# Fitting a nanobody to a MarR-type helix-turn-helix protein

A phenylalanine offers its ring from one helix of our target, an HTH marR-type domain-containing protein. Nearby lie a short polar loop and a second helix bearing glutamates, an alanine and a leucine. The binder is a nanobody of 117 residues.

Target sequence: MDLFELEKALEAFATINPTGMPLHHVQVFIFICQNEGCTYAEIEEALNLTNSTVSRTINALGETHRKGYKGHELLEVRPDPEEGRRFTVWLKSKGKSLKRQLDKI

Starting nanobody: QVQLVESGGGLVQAGDSLRLSCAASGRTDRIFEMGWFRQAPGKERERVASIRLINGSEDYADSVKGRFTISRDNAKRTLYLQMNTLKPEDTAVYYCAAKRSIFNYYWGQGTQVTVSS

Co-folded model of the target and the binder:
């Protein structure tokens, strides 16, 4: 991958959050793209992030926050069918579109 | 700490098949990716195939697409590489690899595959 390709990928993320997207938001999104259906604990361990950081990141990249702050609508969570108190993380249609855009670079 | 032990390598003729195995032990919980790499003498180690353990997604190097298949057993402690239509260019030491974080790999000792024409 050359720097032109990297710049295009970064621009795609900048379009989602023009005021600045933290690097760990990008890392979490990419991990989910590659590992759809992962749990919060799997993200925490794979990326060396705290539970609170992962939770806040999923909220920011996902649906509207509990307090009414709008998320980026890239992700959704589903109950884990194997363990009912655990959640799994998936791409919404906007997230799938972003993944396809990144795959074409 | 993860321990990986490869087996199934050997000397074969061009066109033959081989199946490599990798037994994983130790802290195998939270492994999210496993794969096979290979290194020929004087060359850089290269990725051959990988599988995402969370969703089963597979990825292959272009040089092996259609000939090699990665898989794992139901216990999720053994990784396989089915290598069909082997070529002399496939001659290398094959390494099993596993990831518990994006920052590093755990490696096996390697198994030699030699394909004579």
């Amino acid at each position: 991958m050359d720097l032109f390709e990297l710049e295009k990928a970064l621009e795609a993320f900048a379009t989602i959050n023009p005021t600045g997207m933290p690097l760990h938001h990008v890392q979490v999104f990419i991990f989910i793209c590659q590992n759809e259906g992962c749990t919060y604990a799997e993200i925490e361990e794979a990326l060396n992030l705290t539970n609170s950081t992962v939770s806040r990141t999923i909220n920011a990249l996902g649906e509207t926050h509990r307090k009414g702050y709008k998320g980026h609508e890239l992700l959704e969570v589903r109950p884990d069918p194997e363990e009912g108190r655990r959640f799994t993380v998936w791409l919404k249609s906007k997230g799938k579109s972003l993944k396809r855009q990144l795959d074409k670079i | 700490q993860v321990q990986l032990v490869e087996s199934g390598g050997g000397l074969v003729q061009a066109g033959d098949s081989l199946r490599l195995s990798c037994a994983a032990s130790g802290r195998t919980d939270r492994i999210f990716e496993m794969g096979w790499f290979r290194q020929a003498p004087g060359k850089e180690r290269e990725r051959v195939a990988s599988i995402r353990l969370i969703n089963g997604s597979e990825d292959y190097a272009d040089s092996v697409k259609g000939r090699f298949t990665i898989s794992r057993d139901n216990a999720k402690r053994t990784l396989y590489l089915q290598m069909n239509t082997l070529k002399p260019e496939d001659t290398a030491v094959y390494y099993c690899a596993a990831k518990r974080s994006i920052f590093n790999y755990y490696w096996g000792q390697g198994t030699q595959v030699t394909v004579s024409s």

Numbering runs sequentially along each chain rather than following an antibody scheme. Every structure and binding effect here is inferred by computation, not observed in an experiment.

In the starting model, the nanobody's CDR1 loop sets Arg30 against target Glu45, and Phe32 against target Phe31 and Ala46. CDR2 brings Arg52 and Ile54 to the target's polar loop and its flanks, while CDR3 brings Arg100, Ile102 and Phe103 to the stretch from Glu45 to Leu47. Each variant is built on the best design so far and compared with it.

## 1. What does leucine do at position 32?

With F32L in CDR1, computed binding goes down sharply. The original ring rests against target Phe31 and Ala46, whereas the leucine variant has no reliable docking position. Leucine is also hydrophobic, so the ring's size and flat shape may be what matter.

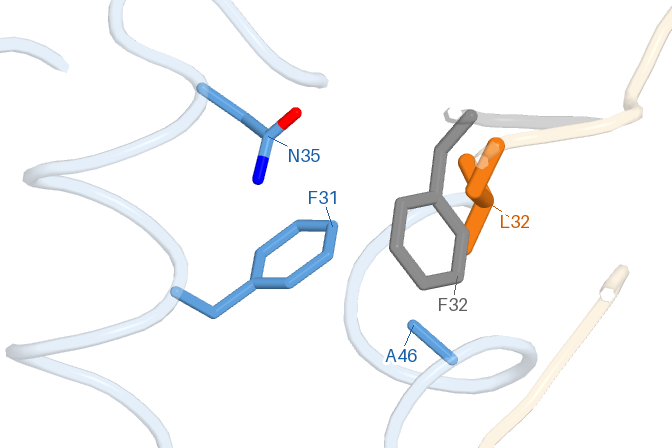
F32L near target Phe31, Asn35 and Ala46, with the old side chain gray, the new one orange and target residues blue. Each close-up shows one of several predicted models, with close polar atoms joined by dashes; some don't hold up in repeat predictions, and the text doesn't count them.

## 2. How does asparagine fare at position 52?

R52N, in CDR2, is predicted to weaken binding. Arginine lies against target Gln34, and with asparagine the model cannot place the nanobody with confidence. The shorter side chain may offer the glutamine too little surface.

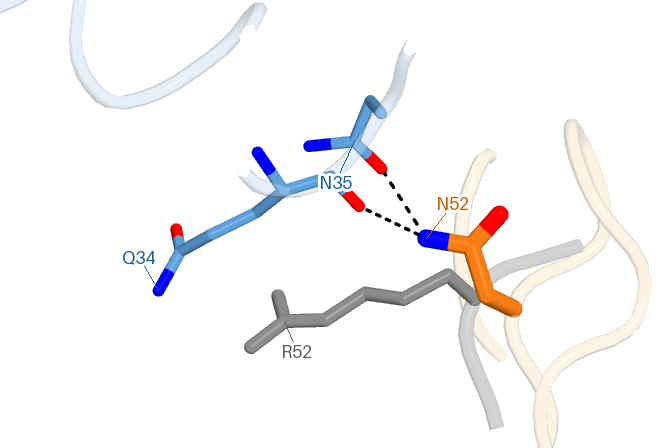
R52N beside target Gln34 and Asn35.

## 3. What happens with lysine at position 101?

The modelled interface improves with S101K in CDR3. Serine only grazes target Ala46. Lysine is long enough to lie along Glu45 and Ala46, and it forms a salt bridge with Glu45 and a hydrogen bond to that residue's backbone, a plausible source of the gain.

Elsewhere, binder Arg30 gives up its own salt bridge to Glu45, and binder Ile54 picks up target Phe31. S101K is carried forward.

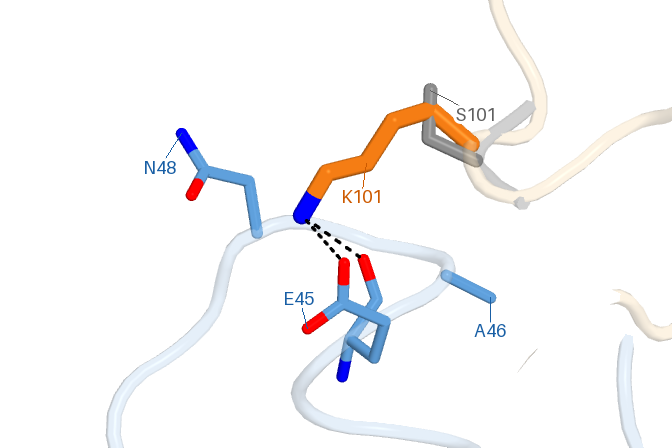
S101K with target Glu45, Ala46 and Asn48.

## 4. What comes of alanine at position 103?

F103A is disfavored by the calculation. By now this CDR3 phenylalanine only brushes target Gln27, and alanine makes no lasting contact. Binder Ile54 also loses target Phe31. The effect may be indirect, since the ring itself touches so little.

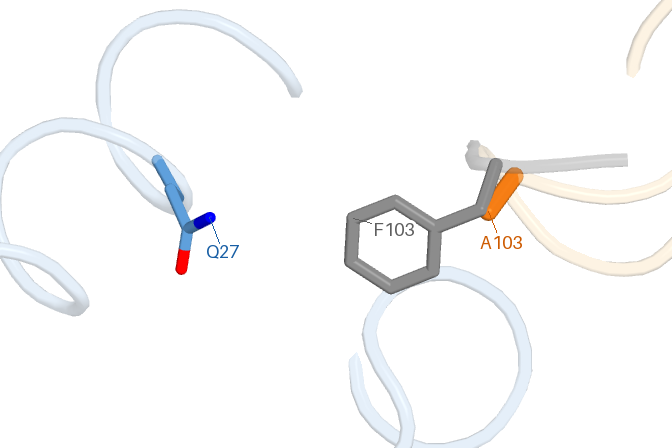
F103A near target Gln27.

## 5. How do tyrosine 32 and leucine 55 fare together?

F32Y with N55L is far inferior by the score, and no dependable complex emerges. Beforehand, binder Phe32 sits on target Phe31 and Ala46, while Asn55 in CDR2 lightly touches target Gln34, Asn35 and Glu36. One replacement adds a hydroxyl and the other puts a hydrocarbon beside polar residues, but their effects cannot be separated here.

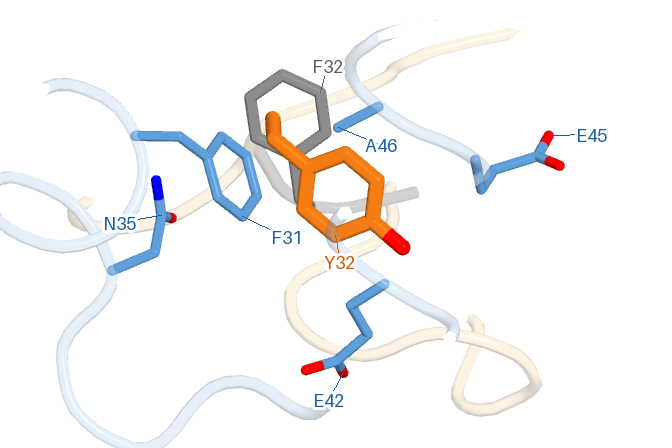
F32Y among target Phe31, Asn35, Glu42, Glu45 and Ala46.

## 6. What about leucine at position 52?

Computed binding goes down steeply with R52L. Where arginine leaned on target Gln34, leucine leaves the nanobody's placement uncertain. Like asparagine, it is shorter than arginine, so reach may count for more than polarity here.

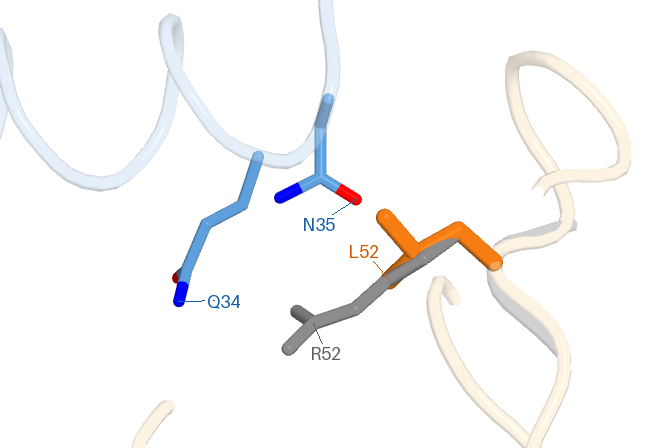
R52L laid onto the earlier design's pose, beside target Gln34 and Asn35.

## 7. What follows from isoleucine 32 and tyrosine 100?

The modelled interface deteriorates badly under F32I and R100Y, leaving no trustworthy pose. The pair removes both the ring on target Phe31 and Ala46 and the charge that CDR3's Arg100 pairs with target Glu45. Either loss could contribute, and the first echoes F32L.

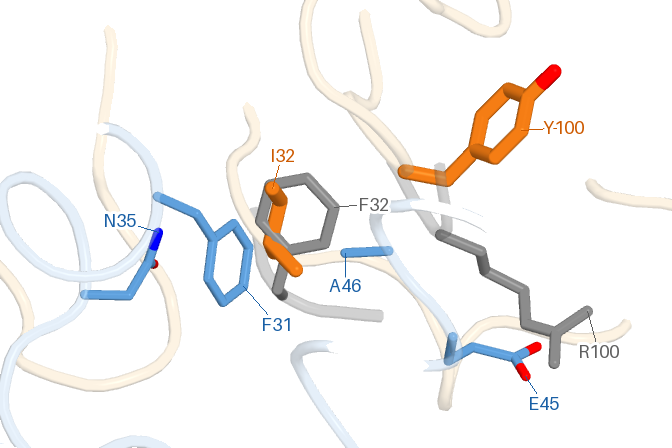
F32I and R100Y with target Phe31, Asn35, Glu45 and Ala46.

## 8. How does aspartate behave at position 54?

I54D, in CDR2, is predicted to weaken binding greatly. Isoleucine nestles among target Phe31, Asn35, Cys38 and Glu42, but the aspartate variant cannot be docked convincingly. A carboxylate would be costly to bury here and would probably repel Glu42.

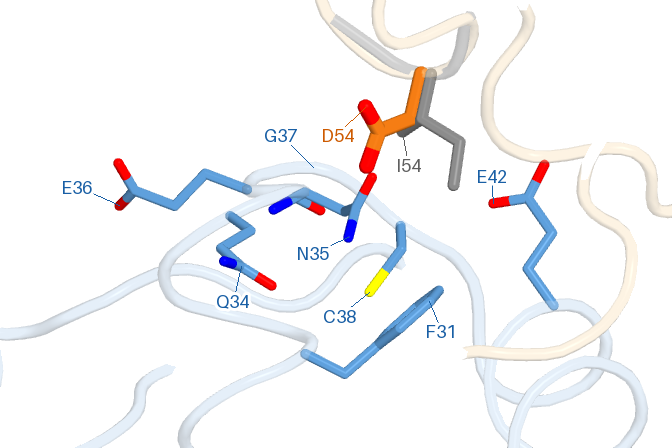
I54D laid onto the earlier design's pose, near target Phe31, Asn35, Cys38 and Glu42.

## 9. What do threonine 54 and methionine 101 do?

I54T plus K101M is strongly disfavored by the calculation, with no settled binding mode. Threonine puts a smaller, more polar group where isoleucine met target Phe31, Asn35, Cys38 and Glu42. Methionine keeps much of lysine's length but cannot form a salt bridge with target Glu45. How the loss divides between them is unknown.

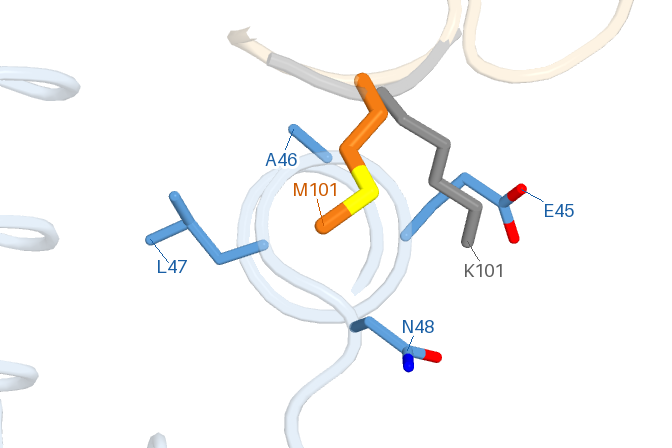
K101M laid onto the earlier design's pose, along target Glu45, Ala46, Leu47 and Asn48.

## 10. What is the effect of asparagine at position 100?

With R100N, computed binding goes down. Arginine's salt bridge to target Glu45 gives way to a glancing contact with Glu45 and Ala46. Binder Arg30 resumes its bridge to that glutamate, apparently without making up the difference, which suggests that the placement of the positive charge matters.

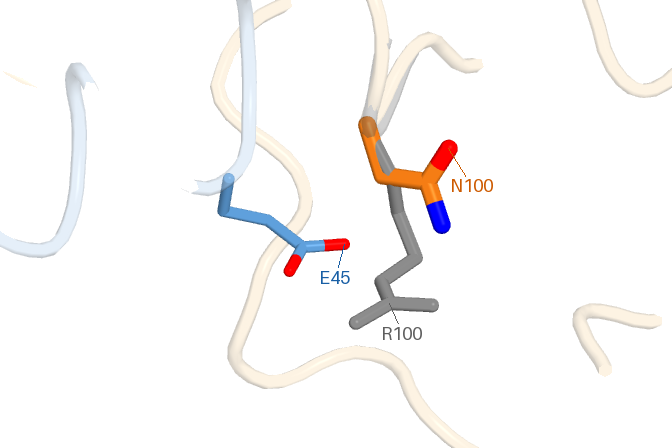
R100N facing target Glu45.

## 11. How does phenylalanine fare at position 52?

R52F is superior by the score. The ring lies against target Gln34 just as arginine did, while binder Lys101 gains contact with target Asn48 and binder Ile54 loses Phe31.

Arginine and phenylalanine both end in a broad, flat group and reach farther than asparagine or leucine. That shape may be what Gln34 suits, with no charge needed. R52F joins S101K in the best design so far.

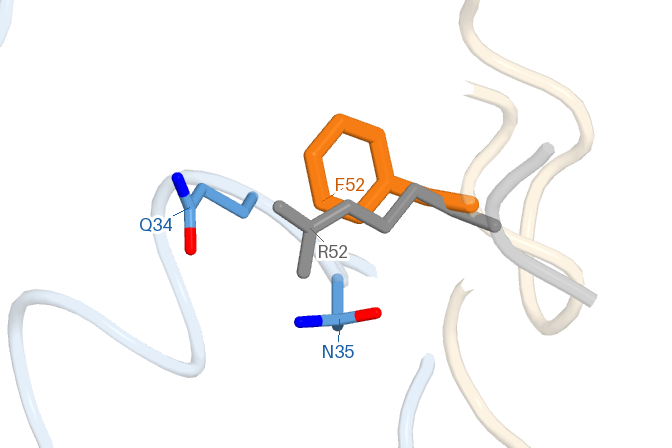
R52F beside target Gln34 and Asn35.

## 12. What happens with valine 54 and glycine 101?

Together, I54V and K101G are predicted to weaken binding markedly. Valine keeps target Asn35 and Cys38 but no longer reaches Glu42. Glycine just skims Ala46, giving up lysine's salt bridge to Glu45 and its hydrogen bonds to Asn48 and the Glu45 backbone.

Binder Phe32 gains contact with Glu42 and Glu45, while binder Ile102 stops packing against Phe31 and Ala46. More is visibly lost at position 101, though neither replacement is tested alone.

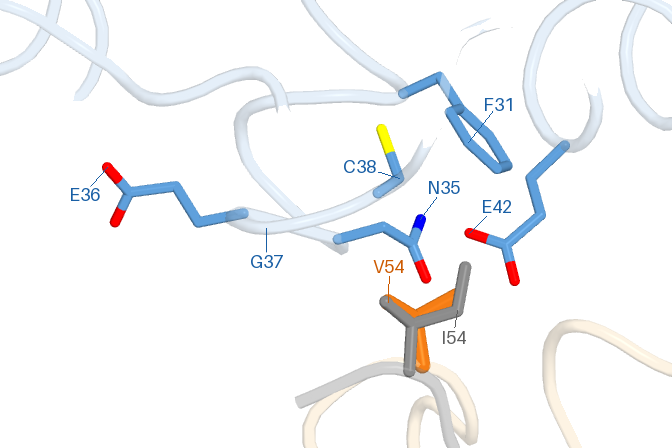
I54V among target Phe31, Asn35, Cys38 and Glu42.

## 13. What comes of tyrosine 32 with arginine 55?

Under F32Y and N55R, the modelled interface deteriorates severely, and the pose becomes unreliable. In the best design so far, binder Phe32 still covers target Phe31 and Ala46, and Asn55 now hydrogen-bonds to the backbone of target Gln34 and Glu36 while resting on Asn35. Arginine may be too long for that arrangement, but as in variant 5, tyrosine's share is unclear.

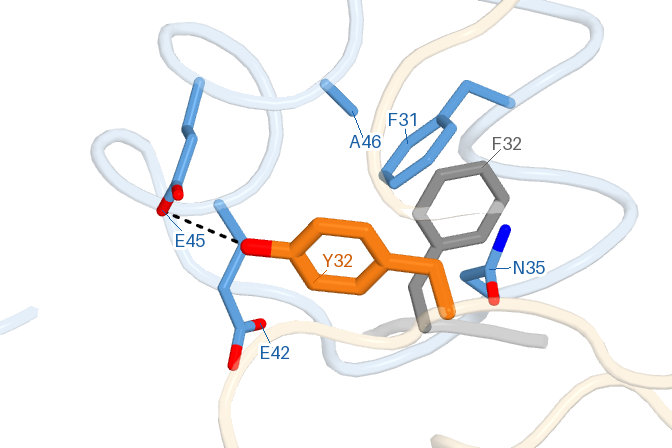
F32Y with target Phe31, Asn35, Glu42, Glu45 and Ala46.

## 14. What does asparagine do at position 103?

F103N leaves computed binding about level, and Phe103 stays. The faint touch on target Gln27 disappears, and binder Ile102 loses target Phe31. The ring thus seems dispensable in this design. The contacts do not explain why alanine fared worse in an earlier one.

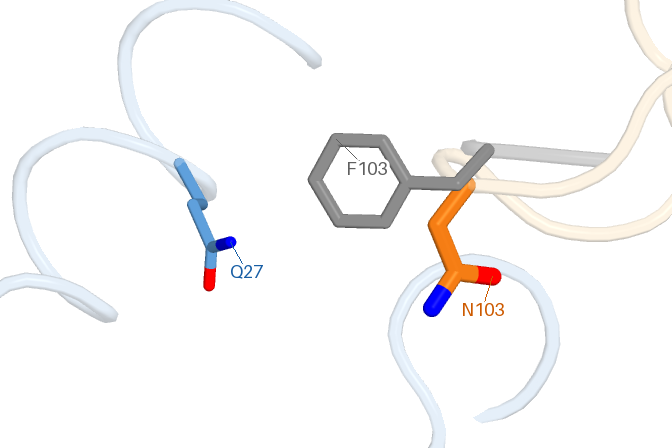
F103N near target Gln27.

## 15. How does lysine behave at position 32?

F32K is far inferior by the score, and the model finds no convincing fit. Although target glutamates lie nearby, the ring's actual partners are the nonpolar Phe31 and Ala46. A flexible, charged chain is probably a poor cover for them.

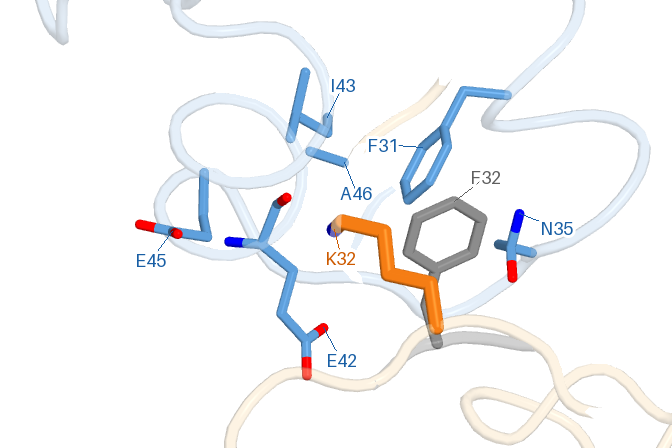
F32K laid onto the earlier design's pose, near target Phe31, Glu42, Glu45 and Ala46.

## 16. What about valine at position 102?

I102V, in CDR3, is neither favored nor disfavored to any clear degree by the calculation, so isoleucine remains. Valine lets go of target Gln27 but keeps Phe31, Ala46 and Leu47, along with the backbone-to-backbone hydrogen bond to Ala46. Isoleucine's extra carbon appears to add little.

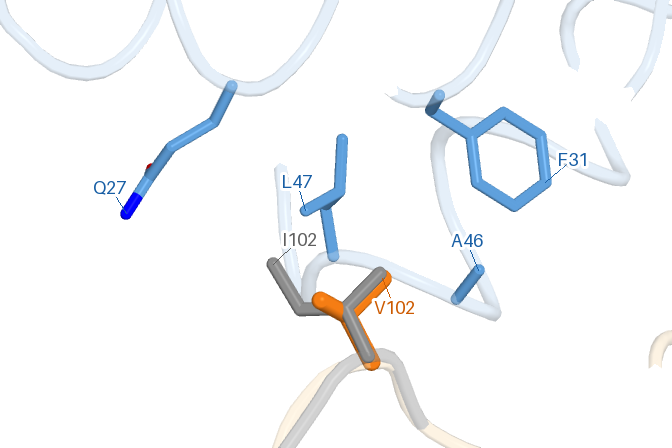
I102V among target Gln27, Phe31, Ala46 and Leu47.

## 17. How do leucine 52 and valine 101 fare together?

Computed binding goes far down with F52L and K101V, and the docking is uncertain. Leucine replaces the ring on target Gln34, while valine can supply none of lysine's polar bonds to target Glu45 and Asn48. Leucine at 52 already did poorly alone, so valine's own cost cannot be read off.

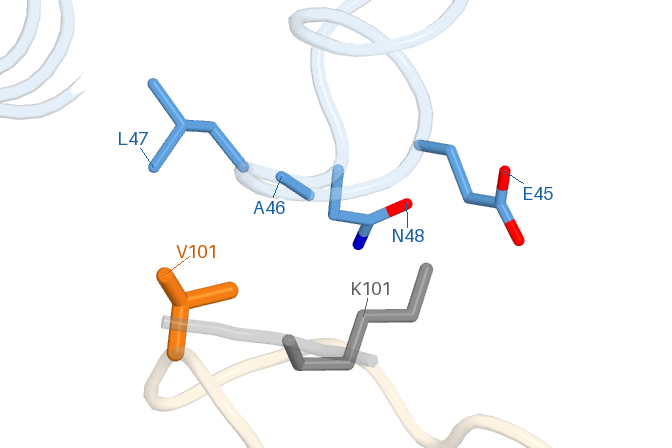
K101V along target Glu45, Ala46, Leu47 and Asn48.

## 18. What follows from tyrosines at 30 and 32?

R30Y with F32Y is predicted to strengthen binding. In CDR1, Arg30 touched target Glu45, and Tyr30 spreads across both Glu42 and Glu45. Tyr32 keeps phenylalanine's contacts with target Phe31 and Ala46, while binder Ile102 loses Phe31.

Arg30 had already lost its salt bridge, so trading charge for a broad ring may cost little. Neither tyrosine can be credited alone, and both are carried forward. Since Tyr32 is accommodated here, the losses in variants 5 and 13 may stem from replacing Asn55, although those variants also lacked Tyr30.

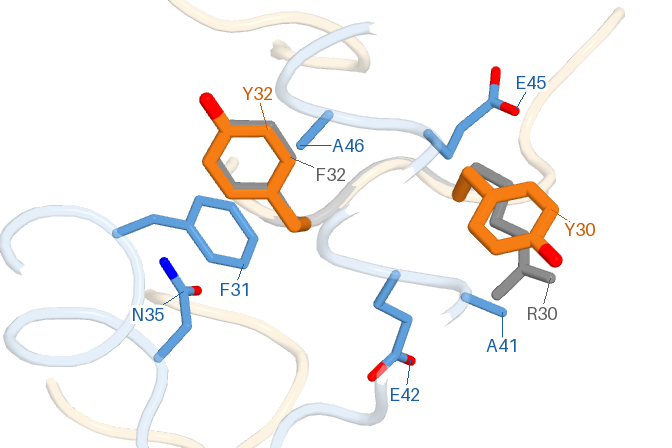
R30Y and F32Y with target Phe31, Glu42, Glu45 and Ala46.

## 19. What is the effect of histidine at position 55?

The modelled interface deteriorates with N55H. Histidine lies against target Glu36 and Trp90, but asparagine's contact with Asn35 and its hydrogen bonds to the backbone of Gln34 and Glu36 are gone. A compact amide seems the better match for this loop, which also fits the leucine and arginine results.

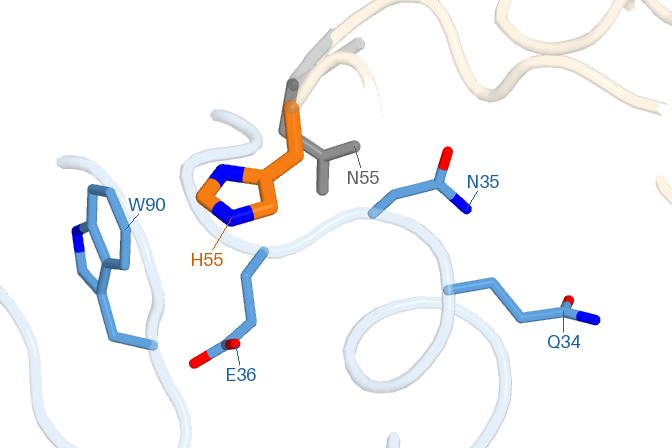
N55H near target Gln34, Asn35, Glu36 and Trp90.

## What the target asks of a binder

The best design overall is variant 18, carrying R30Y, F32Y, R52F and S101K. It is far superior to the start by the score, and its interface is predicted with confidence.

Final nanobody: QVQLVESGGGLVQAGDSLRLSCAASGRTDYIYEMGWFRQAPGKERERVASIFLINGSEDYADSVKGRFTISRDNAKRTLYLQMNTLKPEDTAVYYCAAKRKIFNYYWGQGTQVTVSS

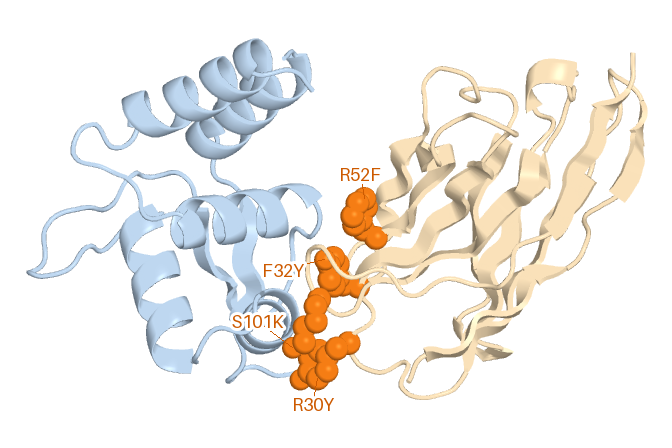
The whole final complex, with the target pale blue, the binder pale orange and side chains that differ from the start as orange spheres.

The predictions favor an aromatic ring at binder position 32, over target Phe31 and Ala46, and a large, flat group at 52, against Gln34. They favor isoleucine at 54, among target Asn35, Cys38 and Glu42, and asparagine at 55, bonded to the target's backbone.

Around target Glu45, they favor the long, positive side chains of Arg100 and Lys101, with Tyr30 alongside as part of the tyrosine pair. Position 102 accepts isoleucine or valine against target Leu47, its backbone bonded to Ala46. Position 103 contributes little direct contact and tolerates asparagine, though alanine is disfavored.

The calculations argue against leucine or lysine at 32, shorter side chains at 52, an acid at 54, bulkier residues at 55, and giving up the positive charge at 100 or 101.